# Side-chain swaps in a nanobody against a putative pterin-4-alpha-carbinolamine dehydratase

The target was a putative pterin-4-alpha-carbinolamine dehydratase from Gammaproteobacteria.

Target sequence: MMKLSEMTCEACQADAPQLTDEQLAEGLAQLSDWRCETIDDVQQLHRSFSFDDFAYAFIFVAQVAEIAMEHDHHPRILLEYGKVEVHWWTHKIKGLHQNDLVMAAKTDQLLDANE

Starting nanobody, numbered sequentially along the chain: QVQLVESGGGLVQAGGSLRLSCAASGRNLFLPLMGWFRQAQGKEREFVATIYWGGLGTYYTNSVKGRFTISRDDATNTVYLQMNSLKPEDTAIYYCAASRSFILYRFVRGESVQYWGQGTQVTVSS

Computed backbone of the complex, before any changes:
Amino acid sequence: MMKLSEMTCEACQADAPQLTDEQLAEGLAQLSDWRCETIDDVQQLHRSFSFDDFAYAFIFVAQVAEIAMEHDHHPRILLEYGKVEVHWWTHKIKGLHQNDLVMAAKTDQLLDANE
Amino acid sequence: QVQLVESGGGLVQAGGSLRLSCAASGRNLFLPLMGWFRQAQGKEREFVATIYWGGLGTYYTNSVKGRFTISRDDATNTVYLQMNSLKPEDTAIYYCAASRSFILYRFVRGESVQYWGQGTQVTVSS
């Protein structure tokens, strides 16, 4: 069984169906620190990340930006002193696609070497 | 293209110190991560330490924490490794490494390293 972080993003048509509740629940089982939130009528995956200072938080933003450009799938990122919030959703369908689960997992993977 | 040239290796007794240097030259010298790997005889190359440009963060493999210090001079595109309290198990060829990626785990695994130096030998006698 392939981990979400090992998958690649796929092309998404504007009429692609959003994730079902079952698909979302299965994906979130692999993403323990992510929550599904509805903001401005759009379901989004959201996680907050904490860091010691602004420099470490900025580095994390740069890492997230790098994987976003790599996969041509872009999040909303909020940067504050010692804190980064990341939101994934698929603009074309105004909601959640498998790609959003994949990118959330890849976002988590960015922390692996920090230990 | 970027060229990395290491210096500062040599023979030292256990408990001693050495300072390695690595100068980057060439074109397009923005290198978010620069660092050091090492390879002991008969072993795989392993990550030692890395530093982000601007000194924004440093990371070390566990076996060298507290003994090695990485630093960087962005004006000269040079990275340094101060190695104190050296042990025989630190004996290896030390390679300078650099990447245009910001992603730490890829660098630590060697996956994103785009430029390698030729290596400098460090030998620690008991």

All structures and binding outcomes here are computed predictions, and none comes from an assay.

Trial 1. What swapping F to W at position 102 and V to K at position 108, both in the binder's CDR3, did to predicted binding was strengthen it. W102 kept the phenylalanine's contacts with target A62 and Q63 and its backbone hydrogen bonds to target Q63 and E66. Its larger ring also reached target F58, where binder L56 replaced W53 as a partner. K108 hydrogen-bonded to the backbone of target A113, a residue the valine had simply rested against. Either swap could have helped, and both were carried forward.

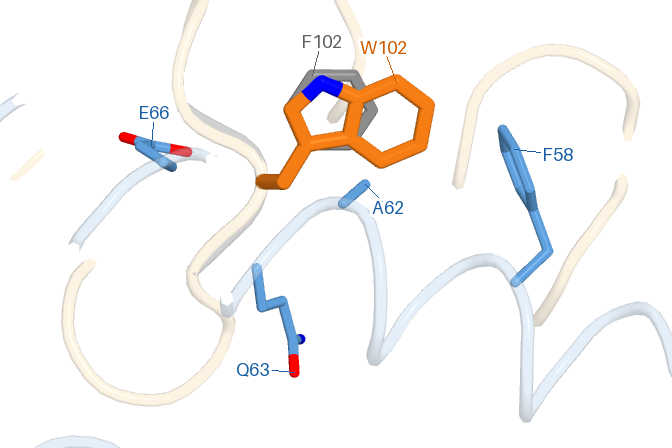
F to W at binder position 102 beside target F58, A62, Q63 and E66, with the old side chain gray, the new one orange and the target's residues blue. Only one of the repeated predictions is pictured each time, with dashes for its possible hydrogen bonds; the discussion ignores those that don't recur across predictions.

Trial 2. Swapping W to D at position 102 and K to N at position 108, when compared with the best design so far, produced much looser predicted binding. The variant could not be placed reliably on the target. A small, charged aspartate probably could not replace a broad ring against target F58 and A62, though the asparagine may also have contributed.

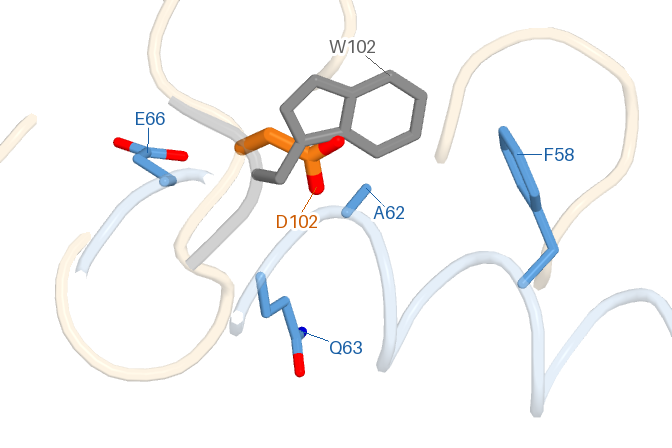
W to D at position 102 near target F58, A62, Q63 and E66, with the variant laid onto the earlier design's pose.

Trial 3. The variant with Y to L at position 52, Y to Q at position 105 and R to L at position 109 seemed, in the model, to bind far less strongly than the best design so far. No dependable pose emerged. Binder Y52, in CDR2, had lain against target I59 and hydrogen-bonded to target Q63, while binder Y105 had engaged target Q109 and L110. Losing these tyrosines plausibly mattered more than losing the arginine, which had only grazed target Q109.

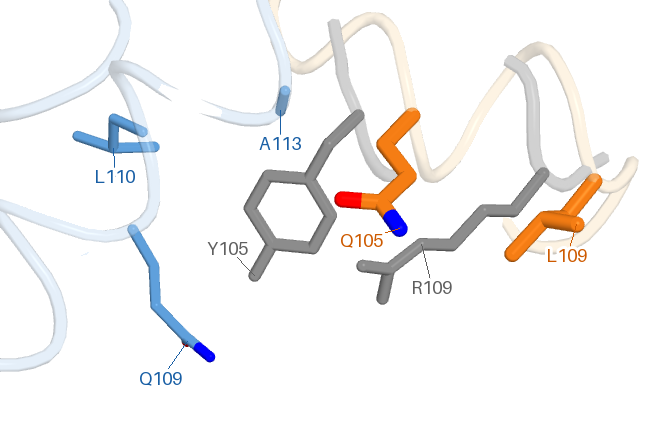
Y to Q at position 105 and R to L at position 109, with target Q109, L110 and A113.

Trial 4. What swapping G to N at position 57 and L to F at position 104 did to predicted binding was weaken it. In CDR2, N57 pressed against target Y56 and I59, which the glycine had hardly reached. In CDR3, however, F104 lost the leucine's close fit with target A113. Binder Y105 also left target L110, and K108 lost its hydrogen bond, suggesting a disturbed loop.

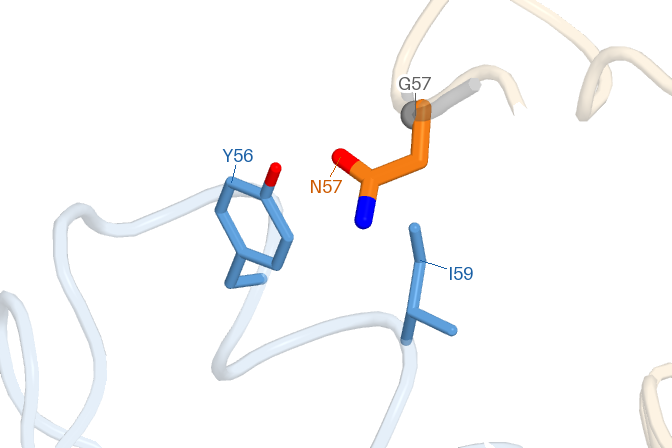
G to N at position 57, with target Y56 and I59.

Trial 5. Swapping N to D at position 28, G to A at position 57 and L to R at position 104 produced tighter predicted binding than the best design so far. Position 28, in CDR1, had no lasting target contact before or after. A57 set its methyl group against target Y56, a possible source of the gain. R104 gave up the fit with target A113 and only brushed target Q63 and D112, while binder K108 lost its hydrogen bond. All three swaps were carried forward, their separate effects unresolved.

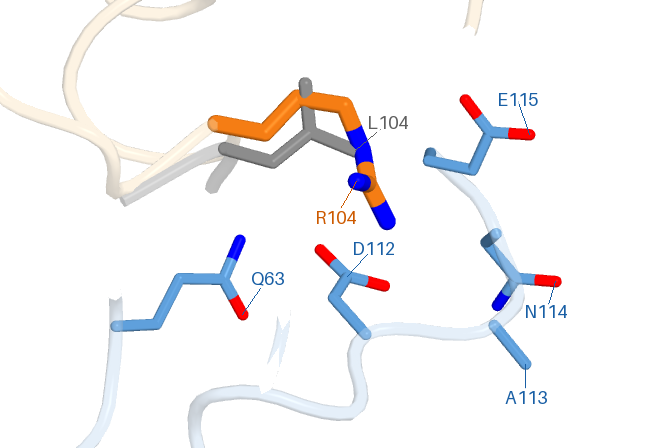
L to R at position 104, with target Q63, D112, A113, N114 and E115.

Trial 6. The variant with L to Q at position 56, S to D at position 101 and I to N at position 103 appeared, by prediction, to bind far less strongly than the best design so far. It had no reliable placement. Binder L56 had covered target A55, F58 and I59, and binder I103 had nestled among target Q63, E66 and L110, so both sites lost a hydrophobic partner. Binder S101 had hydrogen-bonded to target E66, which would probably repel an aspartate.

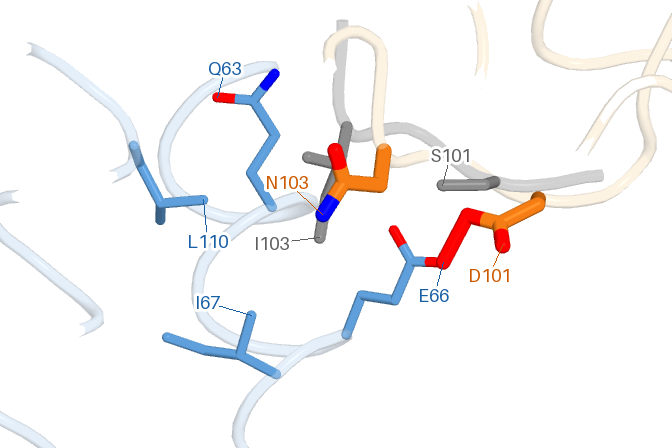
I to N at position 103 and S to D at position 101, with target Q63, E66, I67 and L110.

Trial 7. What swapping I to A at position 103, Y to N at position 105 and K to E at position 108 did to predicted binding was weaken it greatly. A103 kept only a faint contact with target E66. N105 traded target Q109 for contact and a backbone hydrogen bond with target A113. E108 made no steady contact, where the lysine had skimmed target E115. Binder W102 also lost its packing against target Q63, and binder R106 its salt bridge to target E70, suggesting a widely loosened CDR3.

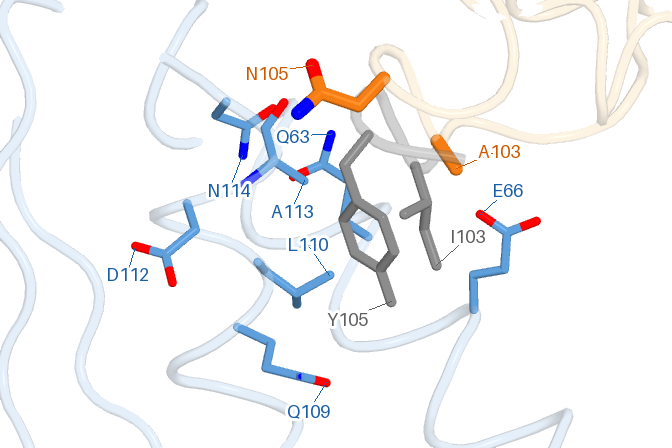
Y to N at position 105 and I to A at position 103, with target Q63, E66, Q109, L110 and A113.

Trial 8. Swapping Y to F at position 59, when compared with the best design so far, produced roughly equivalent predicted binding. Both rings sat in CDR2 at the fringe of target Y56, and the phenylalanine also grazed target N114. Binder R104 gained contacts with target N114, and Y105 with target A113, without a clear benefit. The hydroxyl seemed dispensable, but the swap was not kept.

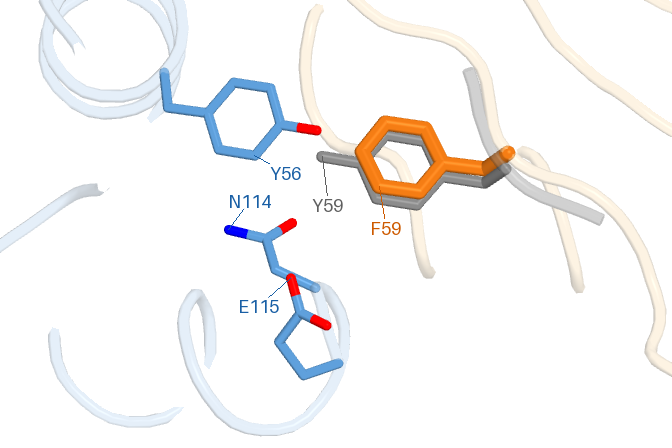
Y to F at position 59, with target Y56, N114 and E115.

Trial 9. The variant with only I to N at position 103 seemed, in the calculation, to bind far less strongly than the best design so far. It yielded no trustworthy pose, so this swap alone could have accounted for trial 6. A polar amide was presumably a poor substitute for hydrocarbon against target L110 and the carbon stems of target Q63 and E66.

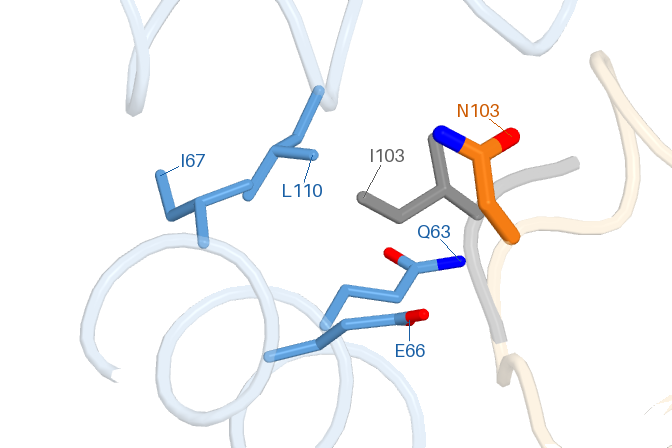
I to N at position 103, with target Q63, E66, I67 and L110.

Trial 10. What swapping Y to N at position 59, I to V at position 103 and Y to S at position 105 did to predicted binding was weaken it sharply. V103, one carbon shorter, only skimmed the target residues that isoleucine had fitted against. S105 left target Q109 for A113, forming a hydrogen bond between backbones, and N59 remained peripheral. Binder R106 gained a salt bridge to target E66, which apparently could not offset the smaller side chains.

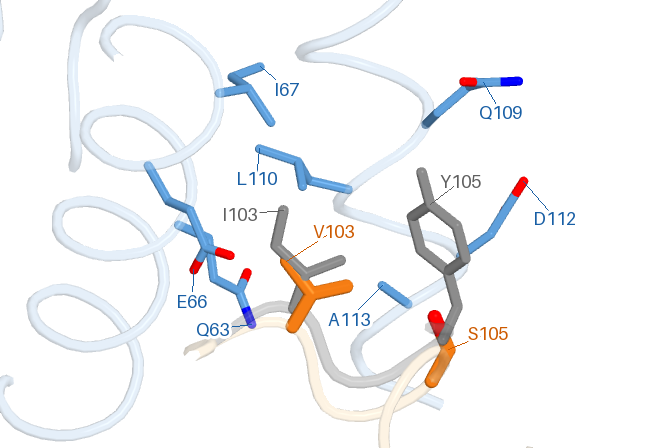
I to V at position 103 and Y to S at position 105, with target Q63, E66, Q109, L110 and A113.

Trial 11. Swapping Y to H at position 52 produced much looser predicted binding than the best design so far. H52 still rested against target I59 but lost the hydrogen bond to target Q63, probably because histidine lacks the reach of tyrosine's hydroxyl. A new contact between binder Y105 and target A113 did not compensate.

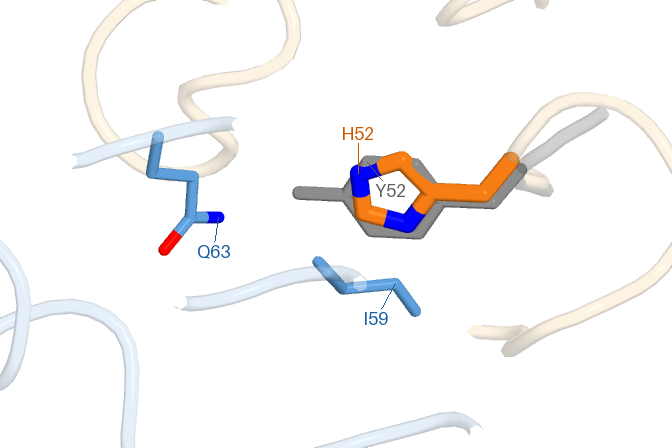
Y to H at position 52, with target I59 and Q63.

Trial 12. The variant with W to F at position 102, R to L at position 104 and Y to R at position 105 appeared, in the model, to bind less strongly than the best design so far. F102 retained the backbone hydrogen bonds but no longer reached target F58. L104 regained target A113, and R105 lay along target Q109 and A113. The smaller ring at 102 and the missing ring at 105 were both plausible causes.

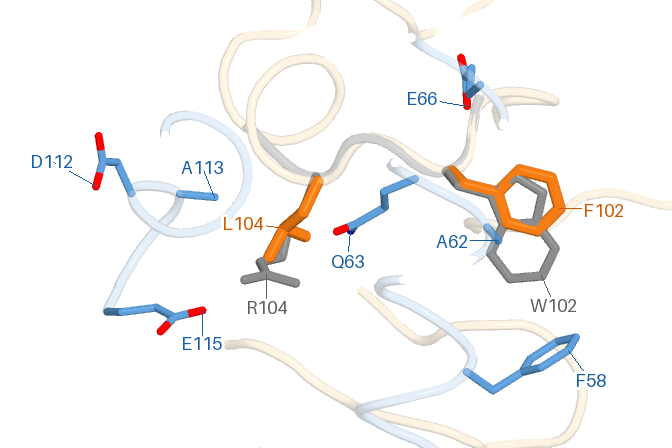
W to F at position 102 and R to L at position 104, with target F58, A62, Q63, E66 and A113.

Trial 13. What swapping R to L at position 104 alone did to predicted binding was strengthen it. Leucine settled against target A113, a natural nonpolar partner, in place of the arginine's glancing contacts. Binder K108 also recovered its hydrogen bond to that residue's backbone. The swap was carried forward. It implied that trial 5 had gained through position 28, position 57 or both, and that trial 12 had suffered through position 102, position 105 or both.

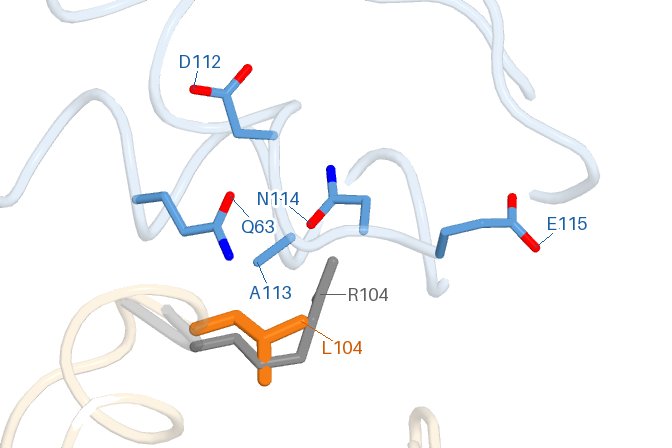
R to L at position 104, with target Q63, D112, A113, N114 and E115.

Trial 14. Swapping A to L at position 57 and Y to L at position 105, when compared with the best design so far, produced much looser predicted binding. L57 added contact with target I59, but L105 kept only target A113, losing the tyrosine's hydrogen bond to target Q109 and its packing against Q109 and L110. Binder L104 and K108 also lost their hold on target A113. These losses seemingly outweighed new contacts from binder W102 to target I59 and binder R106 to target E66.

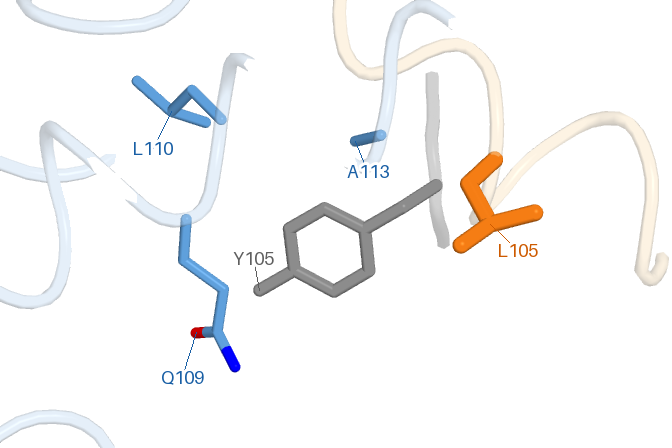
Y to L at position 105, with target Q109, L110 and A113.

Trial 15. The variant with I to T at position 103 seemed, by prediction, to bind far less strongly than the best design so far. No convincing pose was found. Threonine branches like isoleucine but is shorter and polar. Together with the asparagine, alanine and valine variants, this suggested that the space beside target L110 needed a full-sized hydrophobic side chain.

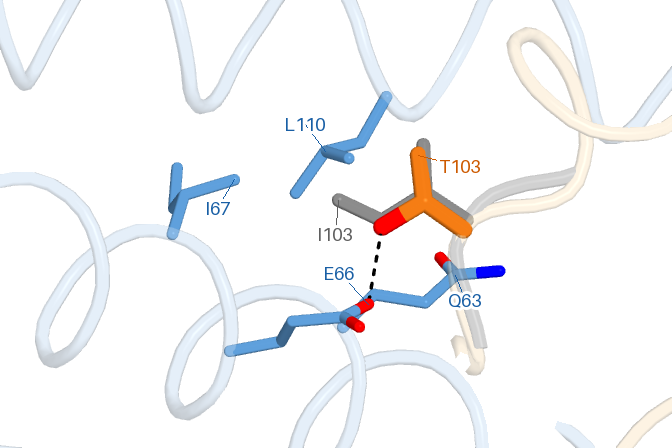
I to T at position 103, with target Q63, E66, I67 and L110.

Trial 16. What swapping L to E at position 104 did to predicted binding was weaken it. E104 left target A113 and made only slight contact with target Q63 and N114, and binder K108 again lost its hydrogen bond. Since both charges had fared worse than leucine, the loss of nonpolar fit was a likelier cause than the sign of the charge.

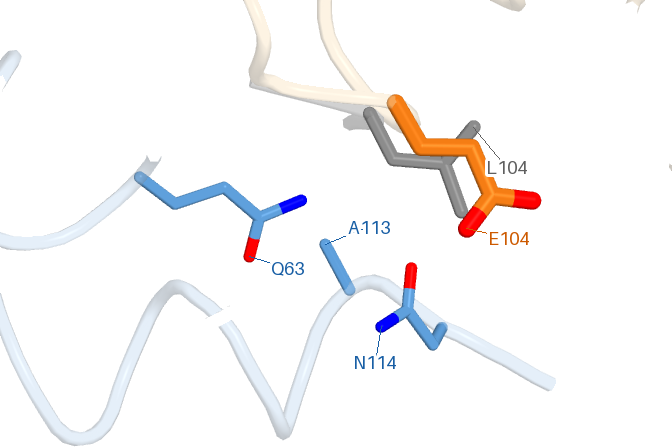
L to E at position 104, with target Q63, A113 and N114.

Trial 17. Swapping Y to E at position 52, Y to H at position 59 and L to G at position 104 produced much looser predicted binding than the best design so far. The model could not place this variant with confidence. Binder Y52, Y59 and L104 had rested against target I59, N114 and A113, respectively. Earlier single swaps made positions 52 and 104 the likelier causes.

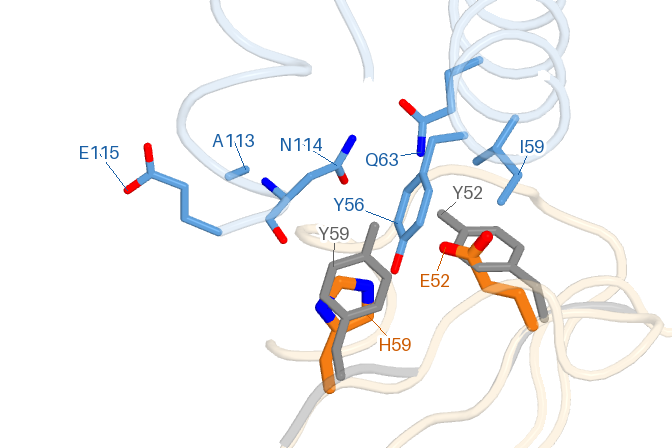
Y to H at position 59 and Y to E at position 52, with target Y56, I59, Q63 and N114.

Trial 18. The variant with A to M at position 57 appeared, in the calculation, to bind less strongly than the best design so far. M57 kept target Y56 and added target I59, but neighboring binder L56 lost target A55. The longer side chain may have nudged CDR2 out of place. Asparagine and leucine had also reached target I59 from here, both in variants predicted to bind less well.

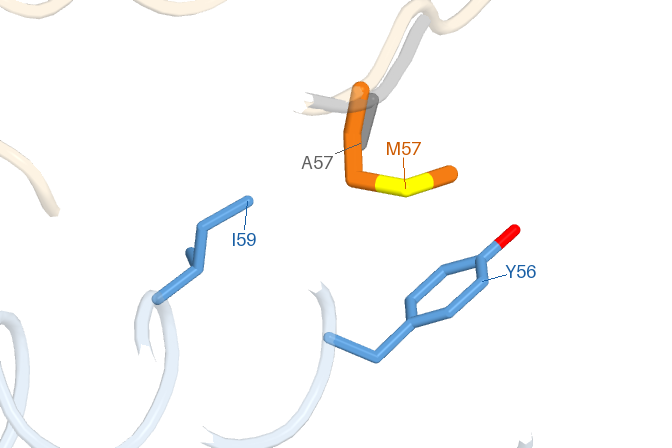
A to M at position 57, with target Y56 and I59.

The best design overall came from trial 13. It differed from the start by N to D at position 28, G to A at position 57, F to W at position 102 and V to K at position 108. It was predicted to bind far more strongly than the starting nanobody, with moderate confidence in the modelled interface.

Final sequence: QVQLVESGGGLVQAGGSLRLSCAASGRDLFLPLMGWFRQAQGKEREFVATIYWGGLATYYTNSVKGRFTISRDDATNTVYLQMNSLKPEDTAIYYCAASRSWILYRFKRGESVQYWGQGTQVTVSS

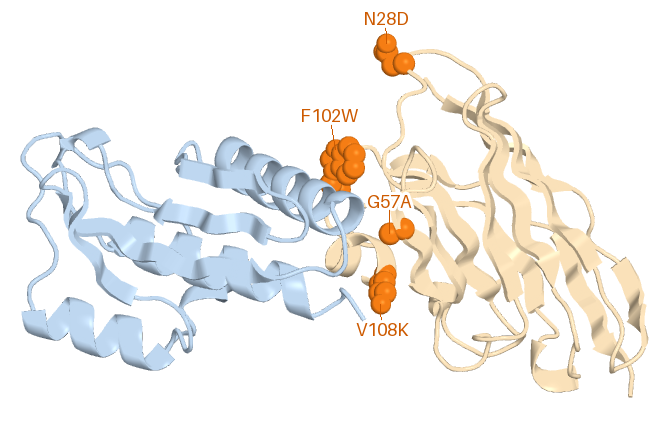
The whole final complex, with the target pale blue, the binder pale orange and the side chains that differ from the start as orange spheres.

The predictions favored a binder that covered the target's helical surface with nonpolar side chains and well-placed hydrogen bonds. Single swaps gave the clearest support to three binder positions: tyrosine at 52 to reach target Q63, isoleucine at 103 to fit among target Q63, E66 and L110, and leucine at 104 against target A113.

Combined swaps gave less direct support to tryptophan at 102 over target F58 and A62, tyrosine at 105 against target Q109 and L110, and lysine at 108 beside the backbone of target A113. In CDR2, leucine at 56 covered target A55, F58 and I59, alanine at 57 suited target Y56, and either tyrosine or phenylalanine served at 59. Binder S101 and R106 supplied polar partners for target E66 and E70, though neither was tested alone.

The predictions argued against smaller or polar residues at 103, charge at 104, replacing the tyrosine at 52 or, less certainly, at 105, and bulk at 57. Added contacts were no guarantee of better predicted binding when established ones were lost.